Biochemist: How does a helical minibinder grip a surface crowded with carboxylates, where glycines expose the backbone and hydrophobic side chains are scarce? That is the problem at this site on a C-type lysozyme inhibitor domain-containing protein from Hyphomicrobiales.

The target is: MKPLFIVGIAFAMFGFPVQAESTLAPMLGSVGDCYYRAYDADHLADHPDQLVTEFSLSHNAEFQDPGAELTLLFGITKRDGNRYEGVGLCVGNVCGVEGDGGGFTLNPHRDGLRLEIDPERGMHAEGEAGFIALEDSDDKVFLLYEASAKTCK

The starting binder, of 92 residues, is: DEEKEKLRNFLRDSLIILRYQKLNLYEAVSIFKEVIRRAVKNPRLKNILEKMGYPVSEEDIEEEMRELIEEGDAEKVSRIAIRLTSFLYRKA

This is the structural model for those sequences.
């Protein structure tokens, strides 16, 4: 080890730790980590304006963006069965949807995660049926709970 | 197989360029065009592109790119290209 780097190493570590340490790592830091919510028939019958029937969030994106602390895959299912997905590029608990597709925040909530859609920019996703803007729904907050990796696929 | 691996590598490399380099209009359109051209050679991705409403023939691809150039919005082209390339990479 070069002795002149002793001070530099300490300074470099102080310069990097804020971005290298994600608040989400305990929950989503390992490949396959999965948070999920499915709304049952009774809930959906009581909330006819809710468009989303399933929401998944996982550390399953095939590509890990070198510019983010975490690259997360999110997915939703609408009442018509169509699926839409996207990629969140996260620094800390703030995530941007790639391609300037909006954003969301993630915070621990009891034994799960609270996902909140960015009120100004929304949150956009893609599927074989087209594109969707999640902010058009009344649902701006999703409570997601730990699930098996297979649930998030 | 080797062709699928080459496509996946191309899509990944294209995505990095689109995300992290400041591209002018012609550069963004050139990458977007090549993403579509290579994707349509894969029958599964071609089917996905058709369902999403993207051009899949050389003639239609060239027309779409010409329209994007005429519109002149490099930021829009980059946003569309990033999201499509990312989606195709996940499906490849």
């Amino acid at each position: 080890m070069k002795p002149l780097f002793i001070v530099g190493i300490a300074f470099a570590m102080f310069g990097f730790p804020v971005q290298a340490e994600s608040t989400l790592a305990p929950m989503l830091g390992s490949v396959g980590d999965c948070y999920y919510r499915a709304y049952d028939a009774d809930h959906l019958a009581d909330h006819p304006d809710q468009l989303v029937t399933e929401f998944s969030l996982s550390h399953n994106a095939e590509f890990q963006d070198p510019g983010a602390e975490l690259t997360l895959l999110f997915g939703i299912t609408k009442r018509d069965g169509n699926r839409y997905e996207g990629v969140g590029l996260c620094v800390g608990n703030v995530c941007g949807v790639e391609g300037d597709g909006g954003g969301f925040t993630l915070n621990p909530h009891r034994d799960g995660l609270r996902l909140e859609i960015d009120p100004e920019r929304g949150m956009h996703a893609e599927g074989e049926a087209g594109f969707i803007a999640l902010e058009d729904s009344d649902d701006k907050v999703f409570l997601l709970y730990e699930a098996s990796a297979k649930t998030c696929k | 197989d080797e062709e699928k691996e080459k496509l996946r590598n191309f899509l990944r490399d294209s995505l990095i360029i689109l995300r992290y380099q400041k591209l002018n209009l012609y550069e963004a359109v050139s990458i977007f065009k090549e993403v579509i051209r290579r994707a349509v050679k894969n029958p599964r991705l071609k089917n996905i592109l058709e369902k999403m409403g993207y051009p899949v023939s050389e003639e239609d691809i060239e027309e779409e790119m010409r329209e994007l150039i005429e519109e002149g919005d490099a930021e829009k082209v980059s946003r569309i290209a990033i999201r499509l390339t990312s989606f195709l990479y996940r499906k490849a």

Structural biologist: However plausible they sound, all the structures and binding effects here are computed, not measured. In the starting model, binder helix 5 lies across the target's E85, E98 and E126, helix 1 meets the target loop around F63, and helix 3 reaches target E128.

Biochemist: The first round puts Y20H in helix 1 and K51R in helix 3. What happens?

Structural biologist: The pair is predicted to be tolerated, without a gain, so the starting design remains the incumbent, our best so far. Binder Y20 hydrogen-bonds to target D65 and the G67 backbone, whereas histidine keeps only the packing against P66. Lysine and arginine at 51 both just graze target E128.

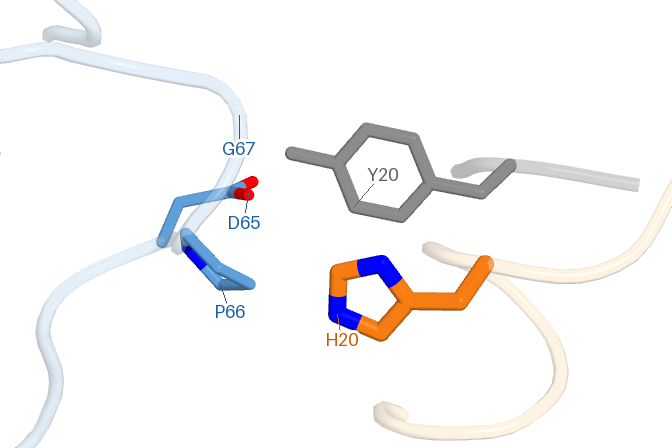
Y20H beside target D65, P66 and G67, with the old side chain gray, the new one orange and target residues blue. Here and below, any dashes link polar atoms that lie close in one sampled model; the text goes by what most predictions agree on, which may be fewer bonds.

Biochemist: What about M52Q, in helix 3?

Structural biologist: That is a predicted loss. The methionine lightly brushes target G127, E128 and F131, and with glutamine the binder cannot be placed reliably. Perhaps a polar amide is a poorer neighbor for that phenylalanine.

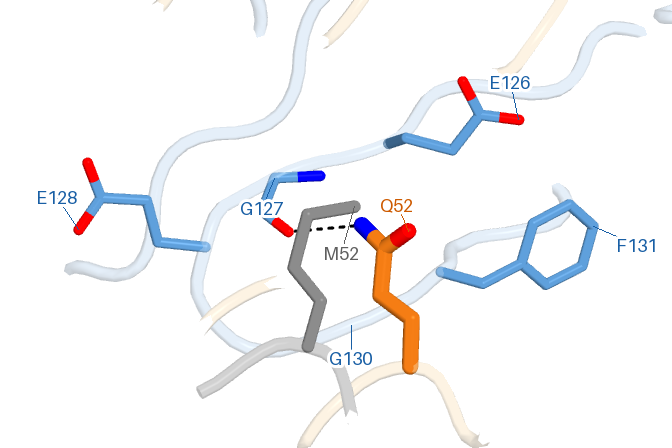
M52Q with target E126, G127, E128 and F131.

Biochemist: And I17T in helix 1 with R79N in helix 5?

Structural biologist: Together they are predicted to be highly advantageous, and both enter the incumbent. Position 17 has no lasting target contact either way, while asparagine at 79 rests on target G99 and D100, as arginine does. Elsewhere, binder R90 picks up target L73, and binder L15 leaves target F63. A compact side chain may suit this glycine-rich loop, but neither substitution can be credited alone.

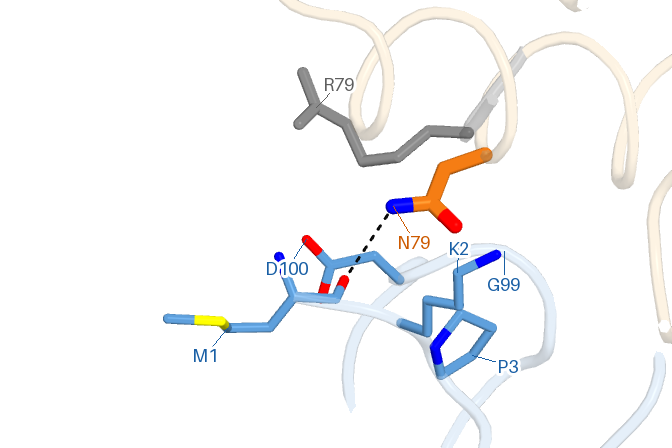
R79N with target G99 and D100.

Biochemist: How does N79D compare with that new incumbent?

Structural biologist: It is predicted to destabilize the complex. Aspartate keeps the packing on target G99 and D100 but brings its negative charge close to D100. Since the shape hardly changes, repulsion is the likely cause.

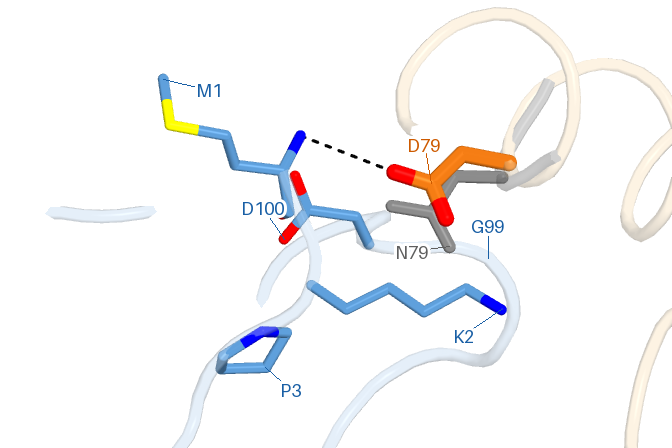
N79D beside target G99 and D100.

Biochemist: Back in helix 1, what does Y20N do?

Structural biologist: The prediction is a loss. The incumbent's tyrosine lies against target P66, while asparagine scarcely reaches D65 or P66, suggesting that a ring is useful there. Other contacts shift too: binder K51 gains a salt bridge to target E128, but binder M52 and Y54 both lose target F131.

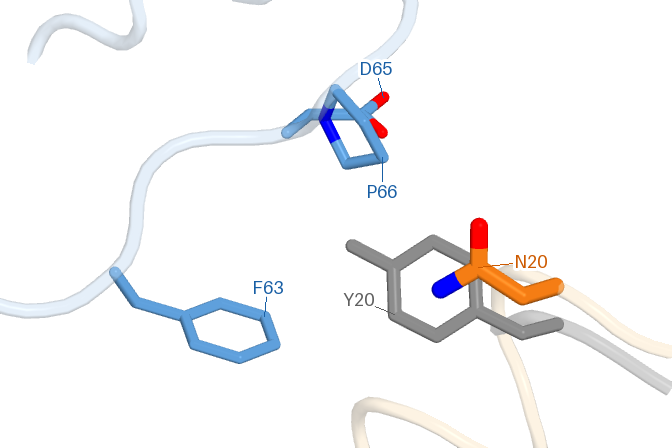
Y20N with target F63, D65 and P66.

Biochemist: Suppose helix 5 takes S86T and R90G together?

Structural biologist: That is predicted to be severely damaging, and no dependable binding arrangement emerges. In the incumbent, S86 only skims target V87 and E98, whereas R90 packs against target L73 and forms a salt bridge with E85. Glycine can do neither and also tends to weaken helices, so I suspect R90G, although S86T may contribute.

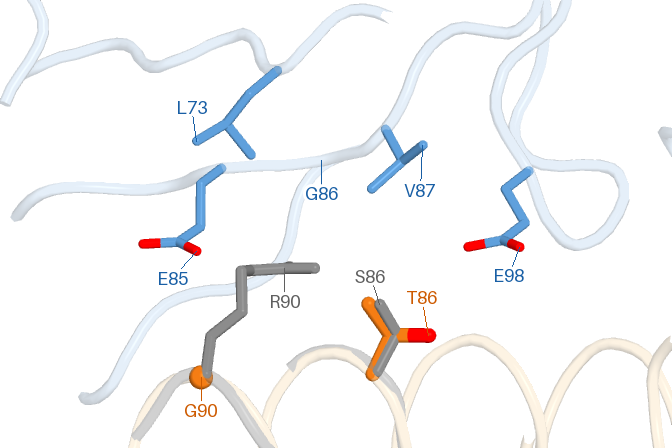
R90G and S86T, overlaid on the earlier design's pose, with target L73, E85, V87 and E98.

Biochemist: And S86W with K91M, in the same helix?

Structural biologist: Again a large predicted loss, with the binder's placement uncertain. Methionine cannot replace the salt bridge from binder K91 to target E85, and tryptophan may be too bulky where serine sits. This round cannot separate those explanations.

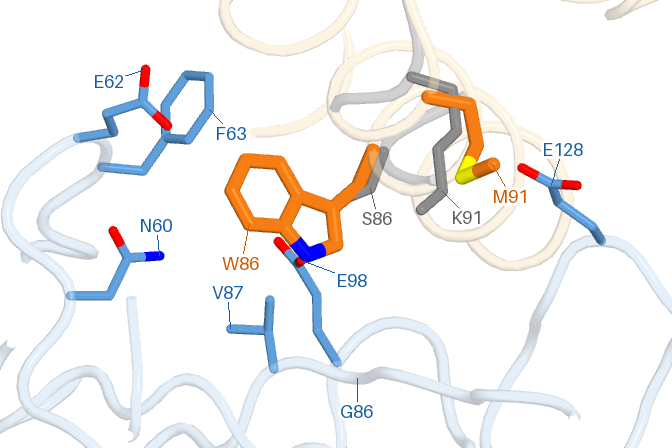
S86W and K91M with target E62, F63, V87 and E98.

Biochemist: What comes of I48H, in helix 3?

Structural biologist: It is predicted to destabilize the complex greatly. Isoleucine packs against target E128, and histidine hydrogen-bonds to it instead. Binder K51 gains a salt bridge there too, but binder M52, N79 and R83 lose packing on target E126, D100 and G99, respectively. The new polar contacts apparently fail to pay for a looser fit.

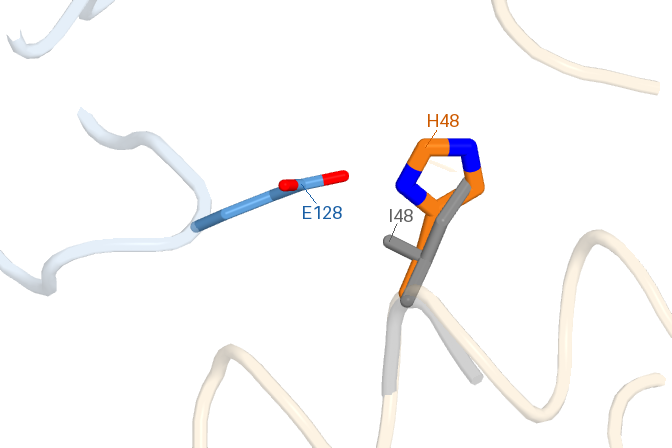
I48H and target E128, with the old binder overlaid on the new pose.

Biochemist: One turn along, how does M52T fare?

Structural biologist: Threonine is predicted to be damaging. In this incumbent, M52 lies against target E126 and F131, while threonine meets only G130. Taken with the glutamine result, that suggests the position needs both length and a nonpolar tip.

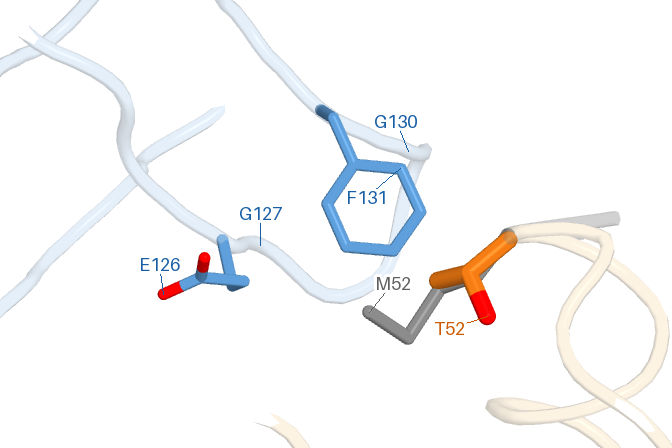
M52T with target E126, G130 and F131.

Biochemist: What about Q21M, in a binder loop, combined with R90N?

Structural biologist: A heavy loss is predicted, and the model gives no trustworthy complex. Binder Q21 has no consistent target contact to lose, but asparagine at 90 lacks the charge and reach that arginine uses at target E85 and L73. Both rounds that remove R90 point the same way, though neither isolates it.

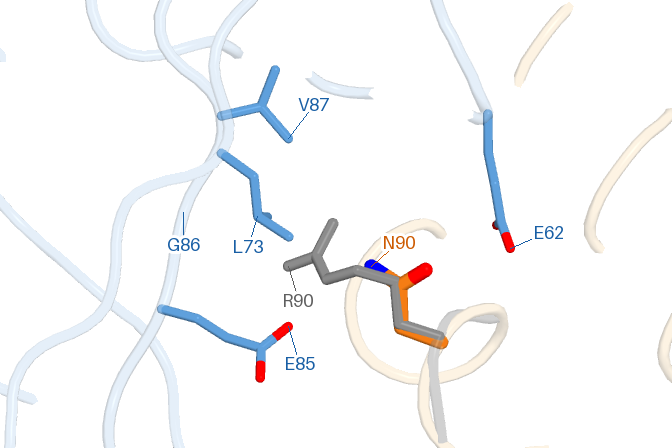
R90N, overlaid on the earlier design's pose, with target L73, E85 and V87.

Biochemist: R19F with I48R removes one arginine and adds another. What is the result?

Structural biologist: The combination is predicted to be very damaging, leaving the binding geometry unresolved. Binder R19, in helix 1, packs against target F63 and pairs with E98, and phenylalanine cannot make that salt bridge. Meanwhile, the isoleucine that rests on target E128 is gone. Either change could be responsible.

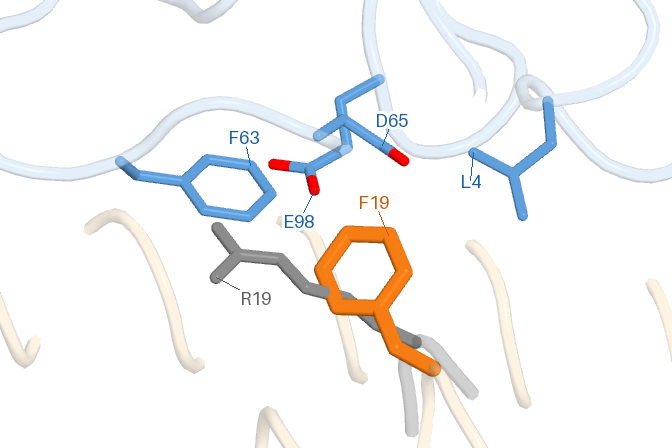
R19F, overlaid on the earlier design's pose, with target F63, D65 and E98.

Biochemist: And E75Y with N79Q, both in helix 5?

Structural biologist: They give a predicted loss. Unlike the glutamate, Y75 packs against target D100 and hydrogen-bonds to it, and Q79 adds a hydrogen bond to that residue's backbone. However, binder M52 loses target E126 and F131, and binder Y54 also loses F131, which may outweigh the additions.

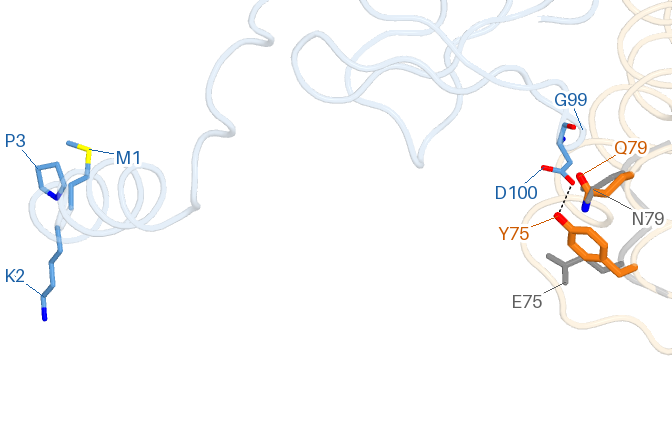
N79Q and E75Y with target G99 and D100.

Biochemist: How about K51M in helix 3 and R83Y in helix 5?

Structural biologist: These are predicted to destabilize the complex sharply, and no reliable fit appears. Binder K51 is peripheral, but R83 forms a salt bridge with target E126, hydrogen-bonds to the G99 backbone and packs against G101. Tyrosine lacks arginine's charge and multiple hydrogen-bond donors, making it the likelier culprit.

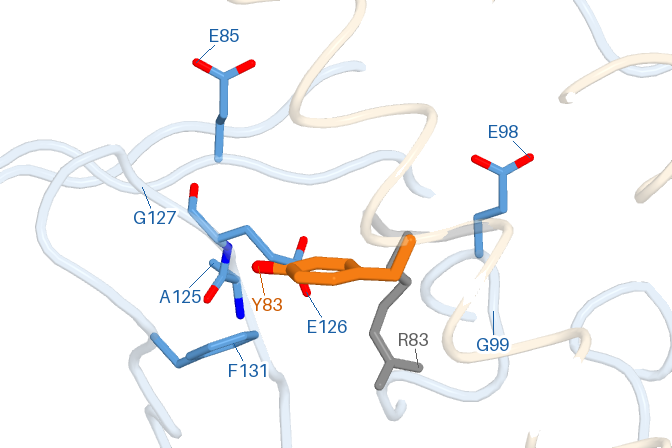
R83Y, overlaid on the earlier design's pose, with target G99 and E126.

Biochemist: What does N79Q do by itself?

Structural biologist: Alone, it brings a large predicted loss. Glutamine keeps the packing on target G99 and D100 and adds the backbone hydrogen bond, so the contacts do not explain this. Because the loss is smaller alongside E75Y, that tyrosine appears to compensate in part.

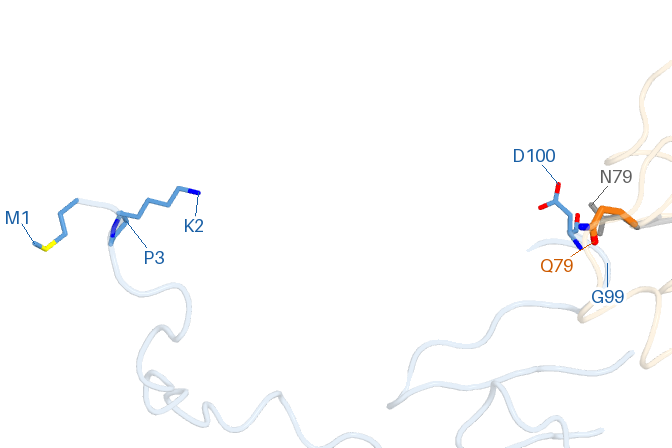
N79Q beside target G99 and D100.

Biochemist: And K51G, in helix 3?

Structural biologist: It is predicted to stabilize the complex, and it joins the incumbent. Both lysine and glycine merely skirt target E128, A129 and G130, so the contacts offer no clear reason. Removing the side chain might ease the approach to that loop, but that is conjecture.

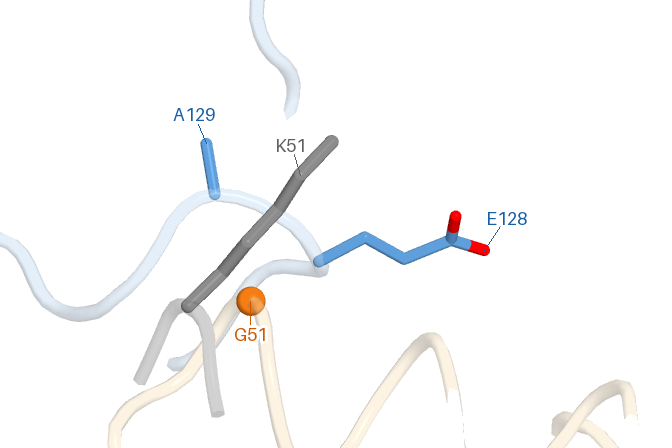
K51G with target E128 and A129.

Biochemist: On that background, what follows from Y54L, in a binder loop, with R83M?

Structural biologist: The pair is predicted to be strongly damaging, with no convincing placement of the binder. Leucine replaces a ring that lies against target F131. Methionine keeps much of arginine's length but cannot form its salt bridge to target E126 or its hydrogen bond to G99. Both changes may matter.

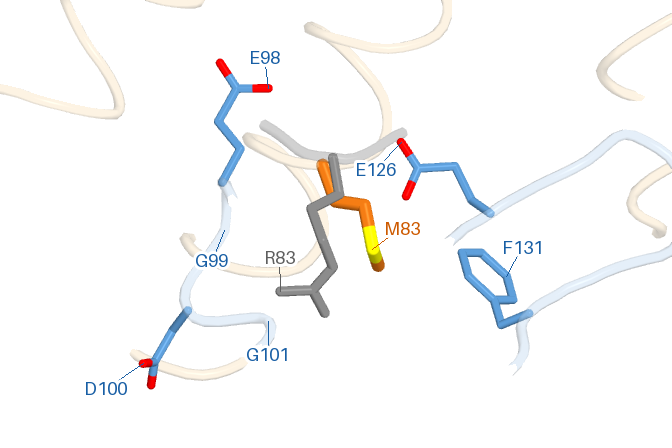
R83M with target G99, G101, E126 and F131.

Biochemist: Which design comes out best overall?

Structural biologist: The one carrying I17T, K51G and R79N, which has a confidently modelled interface and a large predicted gain over the start.

Its sequence is: DEEKEKLRNFLRDSLITLRYQKLNLYEAVSIFKEVIRRAVKNPRLKNILEGMGYPVSEEDIEEEMRELIEEGDAEKVSNIAIRLTSFLYRKA

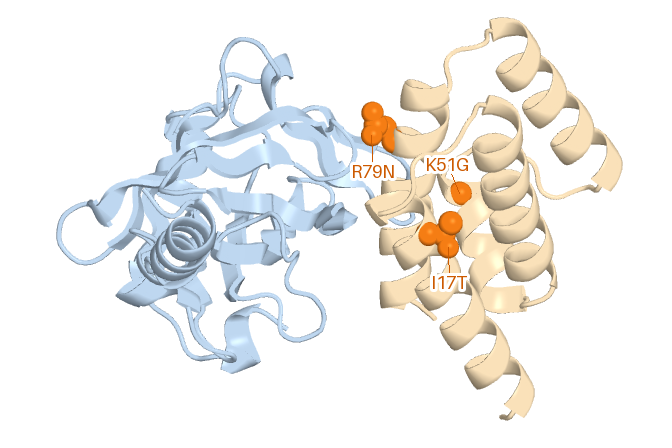
The final complex, with the target pale blue, the binder pale orange and side chains that differ from the start as orange spheres.

Biochemist: So what does this target want from a binder?

Structural biologist: The predictions favor long, positively charged side chains placed against its carboxylates. Binder R83 pairs with target E126, binder R90 and K91 with target E85, and binder R19 with target E98. Every round removing one is a large predicted loss, though each includes a second substitution. Binder R8 also pairs with target E62, but is never varied.

Around those charges, the models favor nonpolar and aromatic packing: binder I48 on target E128, binder M52 and Y54 on target F131, and a ring at binder position 20 on target P66. Binder I82 and F87, also unvaried, add packing from helix 5, where the small S86 hydrogen-bonds to target E98.

Positive charge is not needed everywhere, since the preferred binder has glycine at 51 and a compact, neutral asparagine at 79. The predictions argue against an acid or a longer amide at 79, against polar replacements at 48 and 52, and against trading established packing for extra hydrogen bonds.